# Antibody Fv design against a DUF5063 domain-containing protein

The site on this DUF5063 domain-containing protein from Actinomycetes posed a mixed chemical problem. Its helices and loops placed hydrophobic side chains among acidic and basic ones, so a binder had to cover nonpolar surface without burying charges unpaired.

Target sequence: MSEDLTEFTAEIADQVESFIIAVTEVARGEAPDQAVSMLLLEVSQLLLAGGRLGAIVDVIPEERFEPDVGPDPDVDDLRERLAKLLAPIDTYTEVFDPYDPTVEPMTCRLSDDLADVVADLMHGLQHYRAGRPSEALWWWQFSYLANWGSTASAALRALQSVVAHVRLDAADSAEEFGESR

Starting Fv: VH: EVQLQESGPSLVKPSQTLSLTCSVTGDSFLRQYWSWIRKFPGNKLEYMGYIWLDIDIYYHPSLKSRISITRDTSKNQYYLQLNSVTTEDTATYYCASNGLEVWGAGTTVTVSS VL: DIVLTQSPATLSVTPGDSVSLSCRASQSVSSYLHWYQQKSHESPRLLIKYASTLESGIPSRFSGSGSGTDFTLSINSVETEDFGMYFCQQSYSFPYTFGGGTKLEIK

In silico complex, binder last:
Amino acid sequence: MSEDLTEFTAEIADQVESFIIAVTEVARGEAPDQAVSMLLLEVSQLLLAGGRLGAIVDVIPEERFEPDVGPDPDVDDLRERLAKLLAPIDTYTEVFDPYDPTVEPMTCRLSDDLADVVADLMHGLQHYRAGRPSEALWWWQFSYLANWGSTASAALRALQSVVAHVRLDAADSAEEFGESR
Amino acid sequence: EVQLQESGPSLVKPSQTLSLTCSVTGDSFLRQYWSWIRKFPGNKLEYMGYIWLDIDIYYHPSLKSRISITRDTSKNQYYLQLNSVTTEDTATYYCASNGLEVWGAGTTVTVSS
Amino acid sequence: DIVLTQSPATLSVTPGDSVSLSCRASQSVSSYLHWYQQKSHESPRLLIKYASTLESGIPSRFSGSGSGTDFTLSINSVETEDFGMYFCQQSYSFPYTFGGGTKLEIK
Repeated sequence: MSEDLTEFTAEIADQVESFIIAVTEVARGEAPDQAVSMLLLEVSQLLLAGGRLGAIVDVIPEERFEPDVGPDPDVDDLRERLAKLLAPIDTYTEVFDPYDPTVEPMTCRLSDDLADVVADLMHGLQHYRAGRPSEALWWWQFSYLANWGSTASAALRALQSVVAHVRLDAADSAEEFGESR
Repeated sequence: EVQLQESGPSLVKPSQTLSLTCSVTGDSFLRQYWSWIRKFPGNKLEYMGYIWLDIDIYYHPSLKSRISITRDTSKNQYYLQLNSVTTEDTATYYCASNGLEVWGAGTTVTVSS
Repeated sequence: DIVLTQSPATLSVTPGDSVSLSCRASQSVSSYLHWYQQKSHESPRLLIKYASTLESGIPSRFSGSGSGTDFTLSINSVETEDFGMYFCQQSYSFPYTFGGGTKLEIK
């Protein structure tokens, strides 16, 4: 793997690791008033990394067969904690492929989105920690295009909408009082 | 710099549960996966498993039915629990950092009536 | 499980000798092979990672070579502090496995 791709892979790995740590810590529920803003920031930073992955040529892994990474991550507890934390805003509506004319709006959950993104990212991180950076970069790029890129994008839109709704509702309430006075 | 120290009982009876604690000092507890390794009499080493956060846990297949590795981030500790021990579980138990770069001092556990 | 076979089981040398320790894997582990030293009453110490990368703080008299199935740890001019056990370990596939060890002892 080229020297430029080696450094790039290390940067992506750091961003992936930071995202997983941040989501896991937010899910503990110790700062619930800050959860939405923290998740919005973390998803935004992850999607910047995703955009960088989408901007490079297709990564070719070094091994003919994908080496063993161990068991699949178990994100069920993470999903449950996020569902409890985000309960008032967990469910939202999204269209995942705006270029597929047959796709209908579907019900989504932020808790599922975030847990599923963590699971995808973790697979690449398992390669990276085992000393296989080319396999890690290949996996993150492939899974960005195939899954977590669209999932994180939907979560980003939902989180931004929550922030906007809260901020604009506060402004509307102030305007209503002004009319009655 | 990361430092690790195992603690727990040195003698456990057969059929009981072996419980060990690894105390971690230094930065990076959340940034590393933490392993347990044991060394049997006769110098045979066995990689038992690892944990990173609550979501990335591996167990050696021969131990999968009776091993549990957990953590408490607030105490910078992670734990080994091995159920239904036999005399064949007599070993020196080590905790180790990412890539097995830093090892604890080890704690010898004897399983005996 | 990937079996790692170390040879010789015991190697008796005089300080100043140069030595080579062998580790052979039952199947290819690519470059995912690591070397550890364990002295009496101490925990293992990582010497070489990924077949040939010297761990920080390890003297330059230690070196590693090989890939696939055949790996060598070399010690140029053995010092008295080098006597002890040496283990190889693979991280190519789970379960990670260790070799049976080579004892380096004073002649």

All structures and binding outcomes were computational predictions, and none was measured. Residues are numbered sequentially along each chain, not by an antibody scheme. Each candidate was made from, and compared with, the best design so far, called the template.

Candidate 1. Heavy-chain R31W ranked lower than the starting design. In CDR-H1, Arg31 had formed salt bridges with target Asp14 and Glu17, a hydrogen bond to Ser18 and a backbone hydrogen bond with Arg129, while lying against Ile21. Tryptophan could not be placed reliably, but losing the charge that matched the acidic pair was a likely cost.

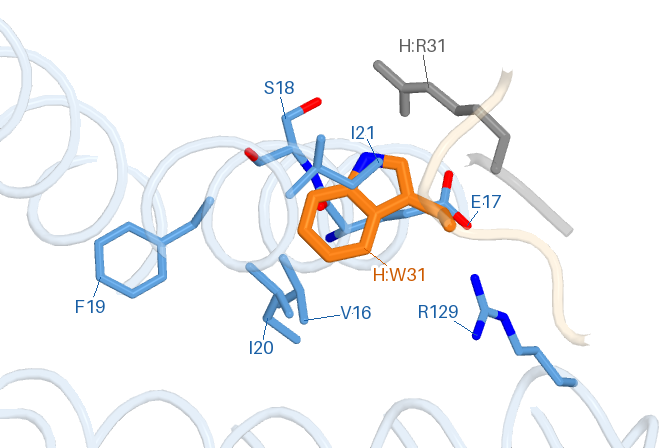
Heavy-chain R31W laid onto the template's pose, with the old side chain gray, the new one orange and target residues, including Glu17, Ser18 and Ile21, blue. Here and below, any dashes link polar atoms that lie close in one sampled model; the text counts only contacts that most of the models share.

Candidate 2. Heavy-chain D54R, in CDR-H2, was predicted to bind worse. Asp54 had made a salt bridge with target Arg81. The arginine's position was uncertain, though reversing the charge presumably turned attraction into repulsion.

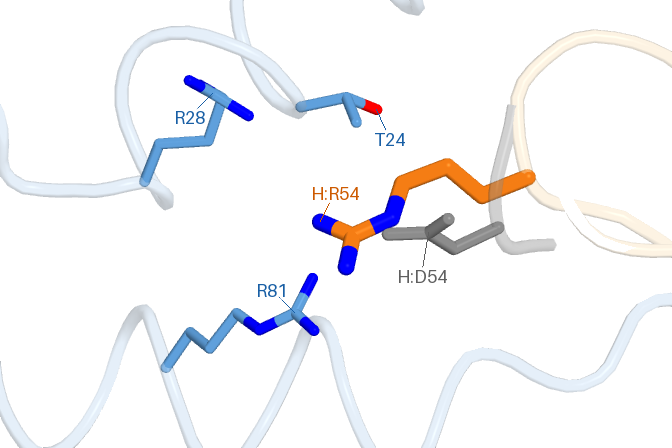
Heavy-chain D54R laid onto the template's pose, near target Thr24, Arg28 and Arg81.

Candidate 3. With light-chain F94R, the design ranked lower. Phe94 in CDR-L3 had rested on target Val69 and Gly70. No dependable geometry emerged for arginine, whose flexible, charged side chain probably suited this small nonpolar patch less than a flat ring did.

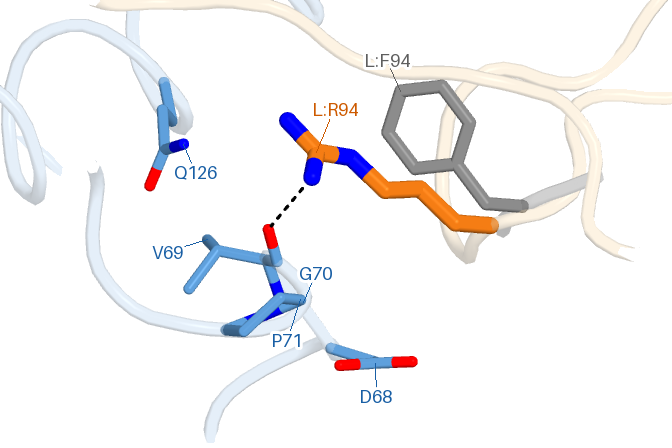
Light-chain F94R beside target Val69, Gly70 and Pro71.

Candidate 4. Heavy-chain W52E ranked below the template. Trp52 in CDR-H2 had covered target Ile20, Ile21, Met122 and Leu125, along with Glu17 and Arg129. Glutamate's contacts were unresolved, but it likely sacrificed packing and brought a charge to a largely hydrophobic surface.

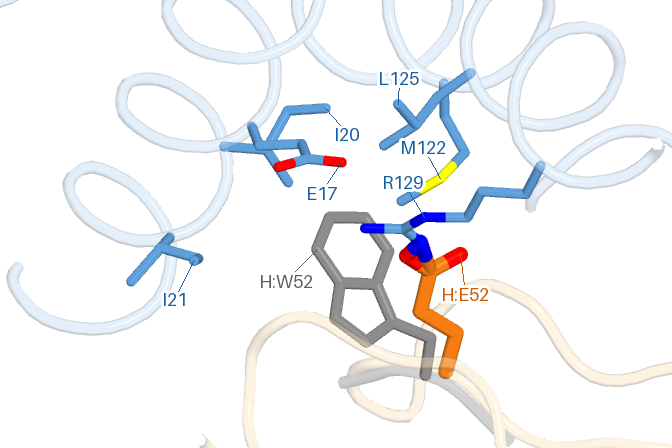
Heavy-chain W52E among target Ile20, Ile21, Met122 and Leu125.

Candidate 5. Heavy-chain Y33Q was predicted to bind far better and became the template. Tyr33 in CDR-H1 had packed against target Arg129, whereas glutamine only grazed it. Removing the ring may have eased crowding, but the contacts alone did not explain so large a gain.

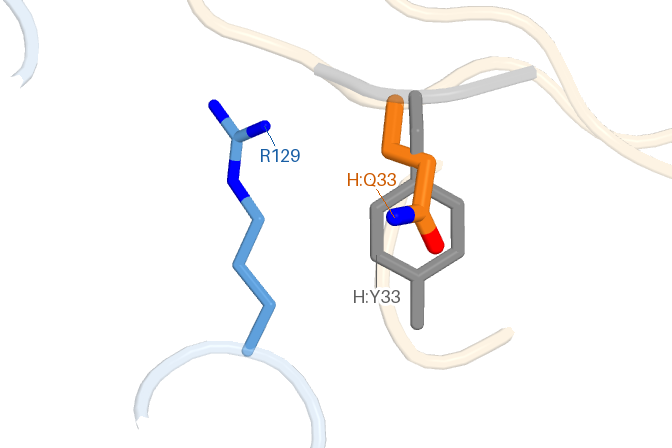
Heavy-chain Y33Q next to target Arg129.

Candidate 6. Heavy-chain Y58V ranked far lower than the new template. Both residues touched target Pro71 from CDR-H2, but contacts shifted elsewhere. Heavy-chain Ile55 lost its backbone hydrogen bond with target Asp74, and heavy-chain Leu30 and Leu53 lost packing against target Glu25 and Thr24, respectively. New contacts with target Glu62, Arg129 and Ala130 evidently did not compensate. The larger tyrosine may have helped keep the heavy chain seated.

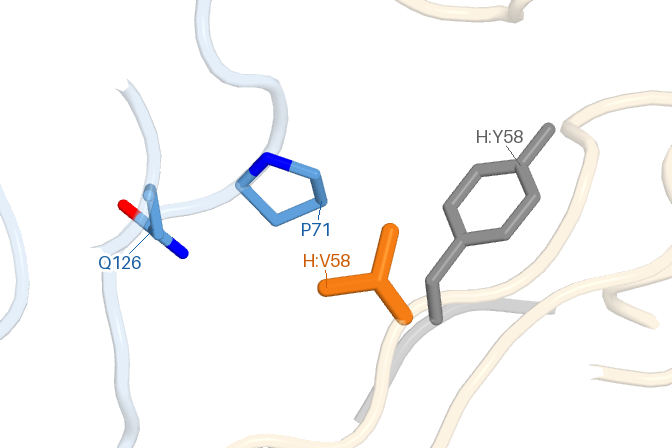
Heavy-chain Y58V with target Pro71 and Gln126.

Candidate 7. Predicted binding was far worse with heavy-chain D56M. Asp56 in CDR-H2 had lain against target Met122 and hydrogen-bonded to Gln126. Methionine had no reliable placement. It is a poor hydrogen-bond acceptor, so the link to target Gln126 was probably lost.

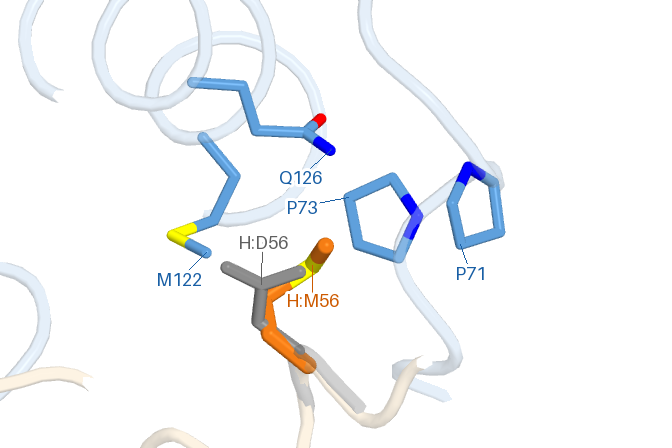
Heavy-chain D56M near target Pro73, Met122 and Gln126.

Candidate 8. Heavy-chain W52F ranked higher and was carried forward. The smaller ring gave up target Ile21 but kept Ile20, Met122, Leu125 and Arg129, while heavy-chain Asp56 gained packing against target Gln126. Together with the glutamate result, this suggested that the patch favored a hydrophobic ring, with a compact one letting neighboring residues settle closer.

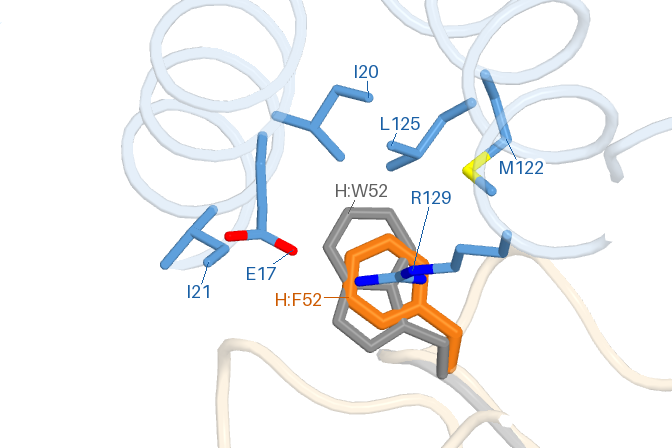
Heavy-chain W52F among target Ile20, Ile21, Met122, Leu125 and Arg129.

Candidate 9. The heavy-chain substitution Y50D ranked far lower. Tyr50 in CDR-H2 had only brushed target Pro71 and Gln126, and aspartate could not be located with confidence, so the contacts left the drop unexplained. The tyrosine may have supported the surrounding binding loops.

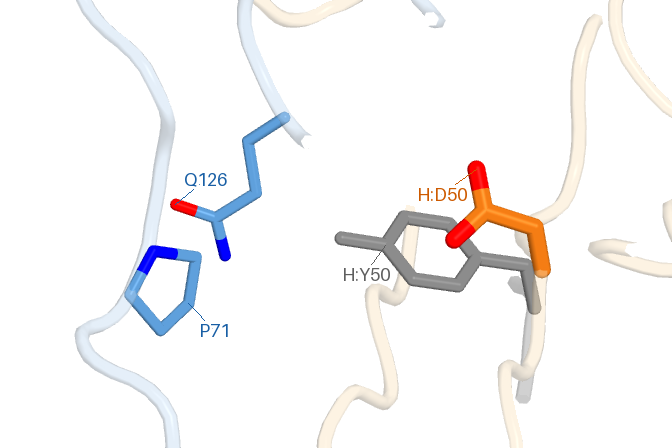
Heavy-chain Y50D beside target Pro71 and Gln126.

Candidate 10. Heavy-chain D56Q and N98Q together were predicted to bind far worse. Asp56 had contacted target Met122 and hydrogen-bonded to Gln126, while Asn98 in CDR-H3 had leaned on target Arg129. Neither glutamine had a trustworthy position. Their extra length may have spoiled the fit, but the two effects could not be separated.

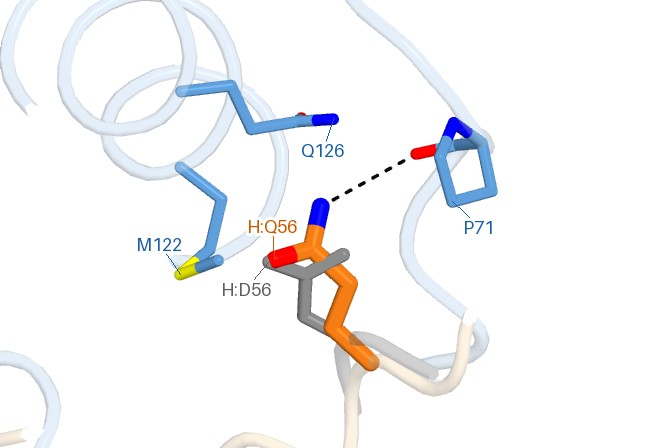
Heavy-chain D56Q with target Pro71, Met122 and Gln126.

Candidate 11. Heavy-chain L30I combined with light-chain Y32F ranked higher, and both entered the template. Ile30 in CDR-H1 kept leucine's contacts with target Ile21 and Glu25. Phe32 in CDR-L1 retained target Arg132 and added Gly131, perhaps because the ring sat closer without its hydroxyl. Meanwhile, heavy-chain Gln33 and Phe52 lost packing against target Arg129 and Ile20, respectively, and light-chain Ser30 lost a hydrogen bond to target Glu63. This candidate alone could not show which substitution helped.

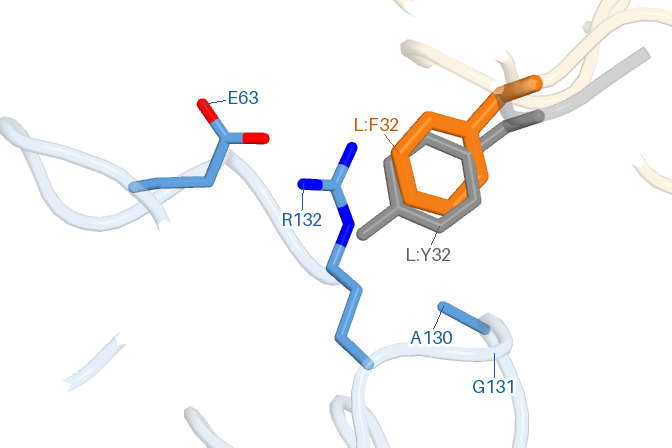
Light-chain Y32F near target Glu63, Gly131 and Arg132.

Candidate 12. Heavy-chain R31K ranked far below the template. Arginine had bridged target Asp14 and Glu17, whereas lysine held no steady contact. Heavy-chain Ile30 also came away from target Ile21 and Glu25, and heavy-chain Asp54 lost its salt bridge with target Arg81. Positive charge alone thus seemed insufficient. Arginine's broad guanidinium group, absent from both lysine and tryptophan, probably anchored this region.

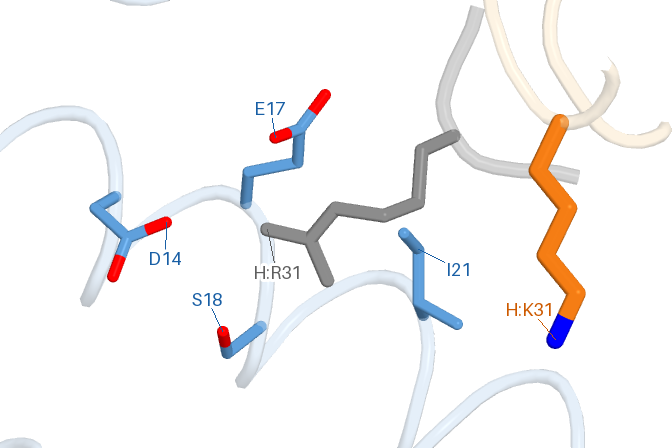
Heavy-chain R31K with target Asp14, Glu17, Ser18 and Ile21.

Candidate 13. Pairing heavy-chain D56H with light-chain F94L made predicted binding far worse. The template's aspartate had hydrogen-bonded to target Gln126, and its phenylalanine had covered target Val69 and Gly70. Neither replacement was modelled with confidence. Both positions had already fared poorly when changed singly, so either could have contributed.

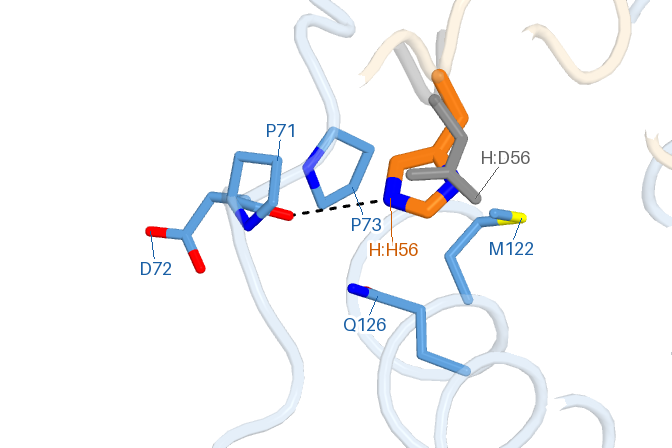
Heavy-chain D56H near target Pro71, Met122 and Gln126.

Candidate 14. Heavy-chain N98Y with light-chain Y92D ranked far lower. Heavy-chain Asn98 had made only glancing contact with target Arg129, and Tyr92 in CDR-L3 had shared a backbone hydrogen bond with target Arg132. The new contacts were uncertain. Added bulk in CDR-H3 and a disturbed CDR-L3 were both plausible causes, but neither was isolated.

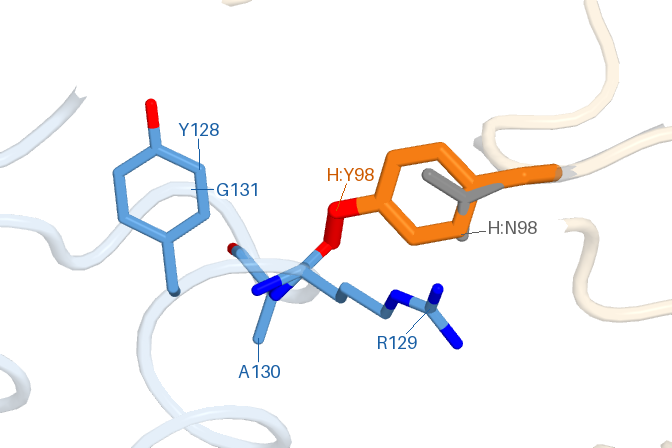
Heavy-chain N98Y beside target Tyr128, Arg129, Ala130 and Gly131.

Candidate 15. Heavy-chain I30L, a return to the starting residue, ranked about the same, and the template kept isoleucine. Both isomers packed against target Ile21 and Glu25. Their equivalence pointed to light-chain Y32F as the likely source of the gain in candidate 11.

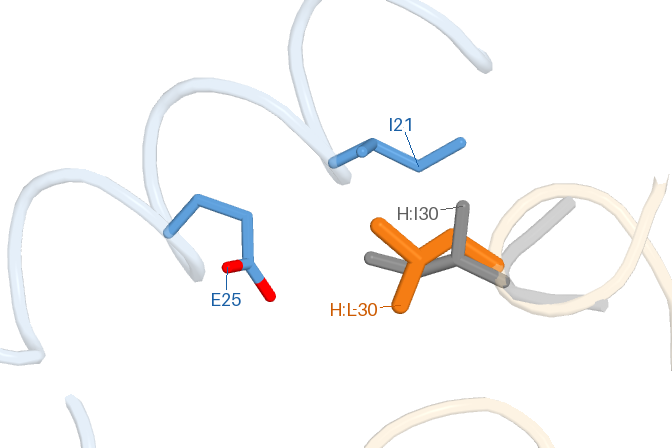
Heavy-chain I30L with target Ile21 and Glu25.

Candidate 16. Heavy-chain I55K was predicted to bind far worse. Ile55 in CDR-H2 had touched target Met122 and formed a backbone-to-backbone hydrogen bond with target Asp74. Lysine's placement was unreliable, but a charge at this nonpolar spot may have displaced the loop and its backbone pairing.

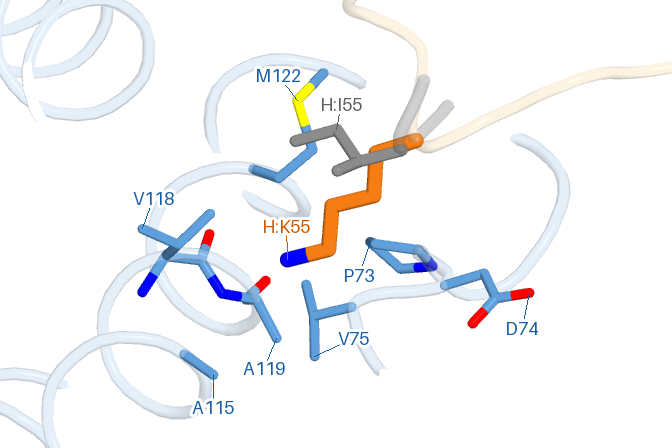
Heavy-chain I55K laid onto the template's pose, near target Asp74, Val75, Val118 and Met122.

The best design was candidate 11, which carried heavy-chain L30I, Y33Q and W52F and light-chain Y32F. It ranked far higher than the start, and its interface was predicted with confidence.

Final Fv: VH: EVQLQESGPSLVKPSQTLSLTCSVTGDSFIRQQWSWIRKFPGNKLEYMGYIFLDIDIYYHPSLKSRISITRDTSKNQYYLQLNSVTTEDTATYYCASNGLEVWGAGTTVTVSS VL: DIVLTQSPATLSVTPGDSVSLSCRASQSVSSFLHWYQQKSHESPRLLIKYASTLESGIPSRFSGSGSGTDFTLSINSVETEDFGMYFCQQSYSFPYTFGGGTKLEIK

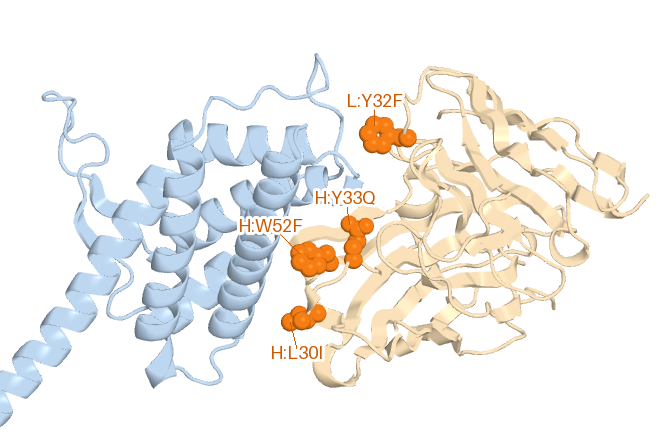
The final complex, with the target pale blue, the binder pale orange and side chains that differ from the start as orange spheres.

Overall, the predictions favored an interface carried mainly by CDR-H1 and CDR-H2, with compact hydrophobic packing flanked by specific polar partners. The nonpolar part called for heavy-chain Phe52 against target Met122 and Leu125, heavy-chain Ile55 against target Met122, and either leucine or isoleucine at heavy-chain position 30. The preferred polar partners were heavy-chain Arg31 for target Asp14 and Glu17, heavy-chain Asp54 for target Arg81, and heavy-chain Asp56 for target Gln126. Glutamine was strongly favored over tyrosine at heavy-chain position 33.

Along the target's loops, the predictions favored aromatic rings: heavy-chain Tyr50 and Tyr58 near target Pro71, light-chain Phe94 on target Val69 and Gly70, and light-chain Phe32 on target Gly131 and Arg132. They argued against putting charges at these aromatic or hydrophobic positions, shrinking heavy-chain Tyr58, or replacing the charged anchors, even by a change as mild as arginine to lysine.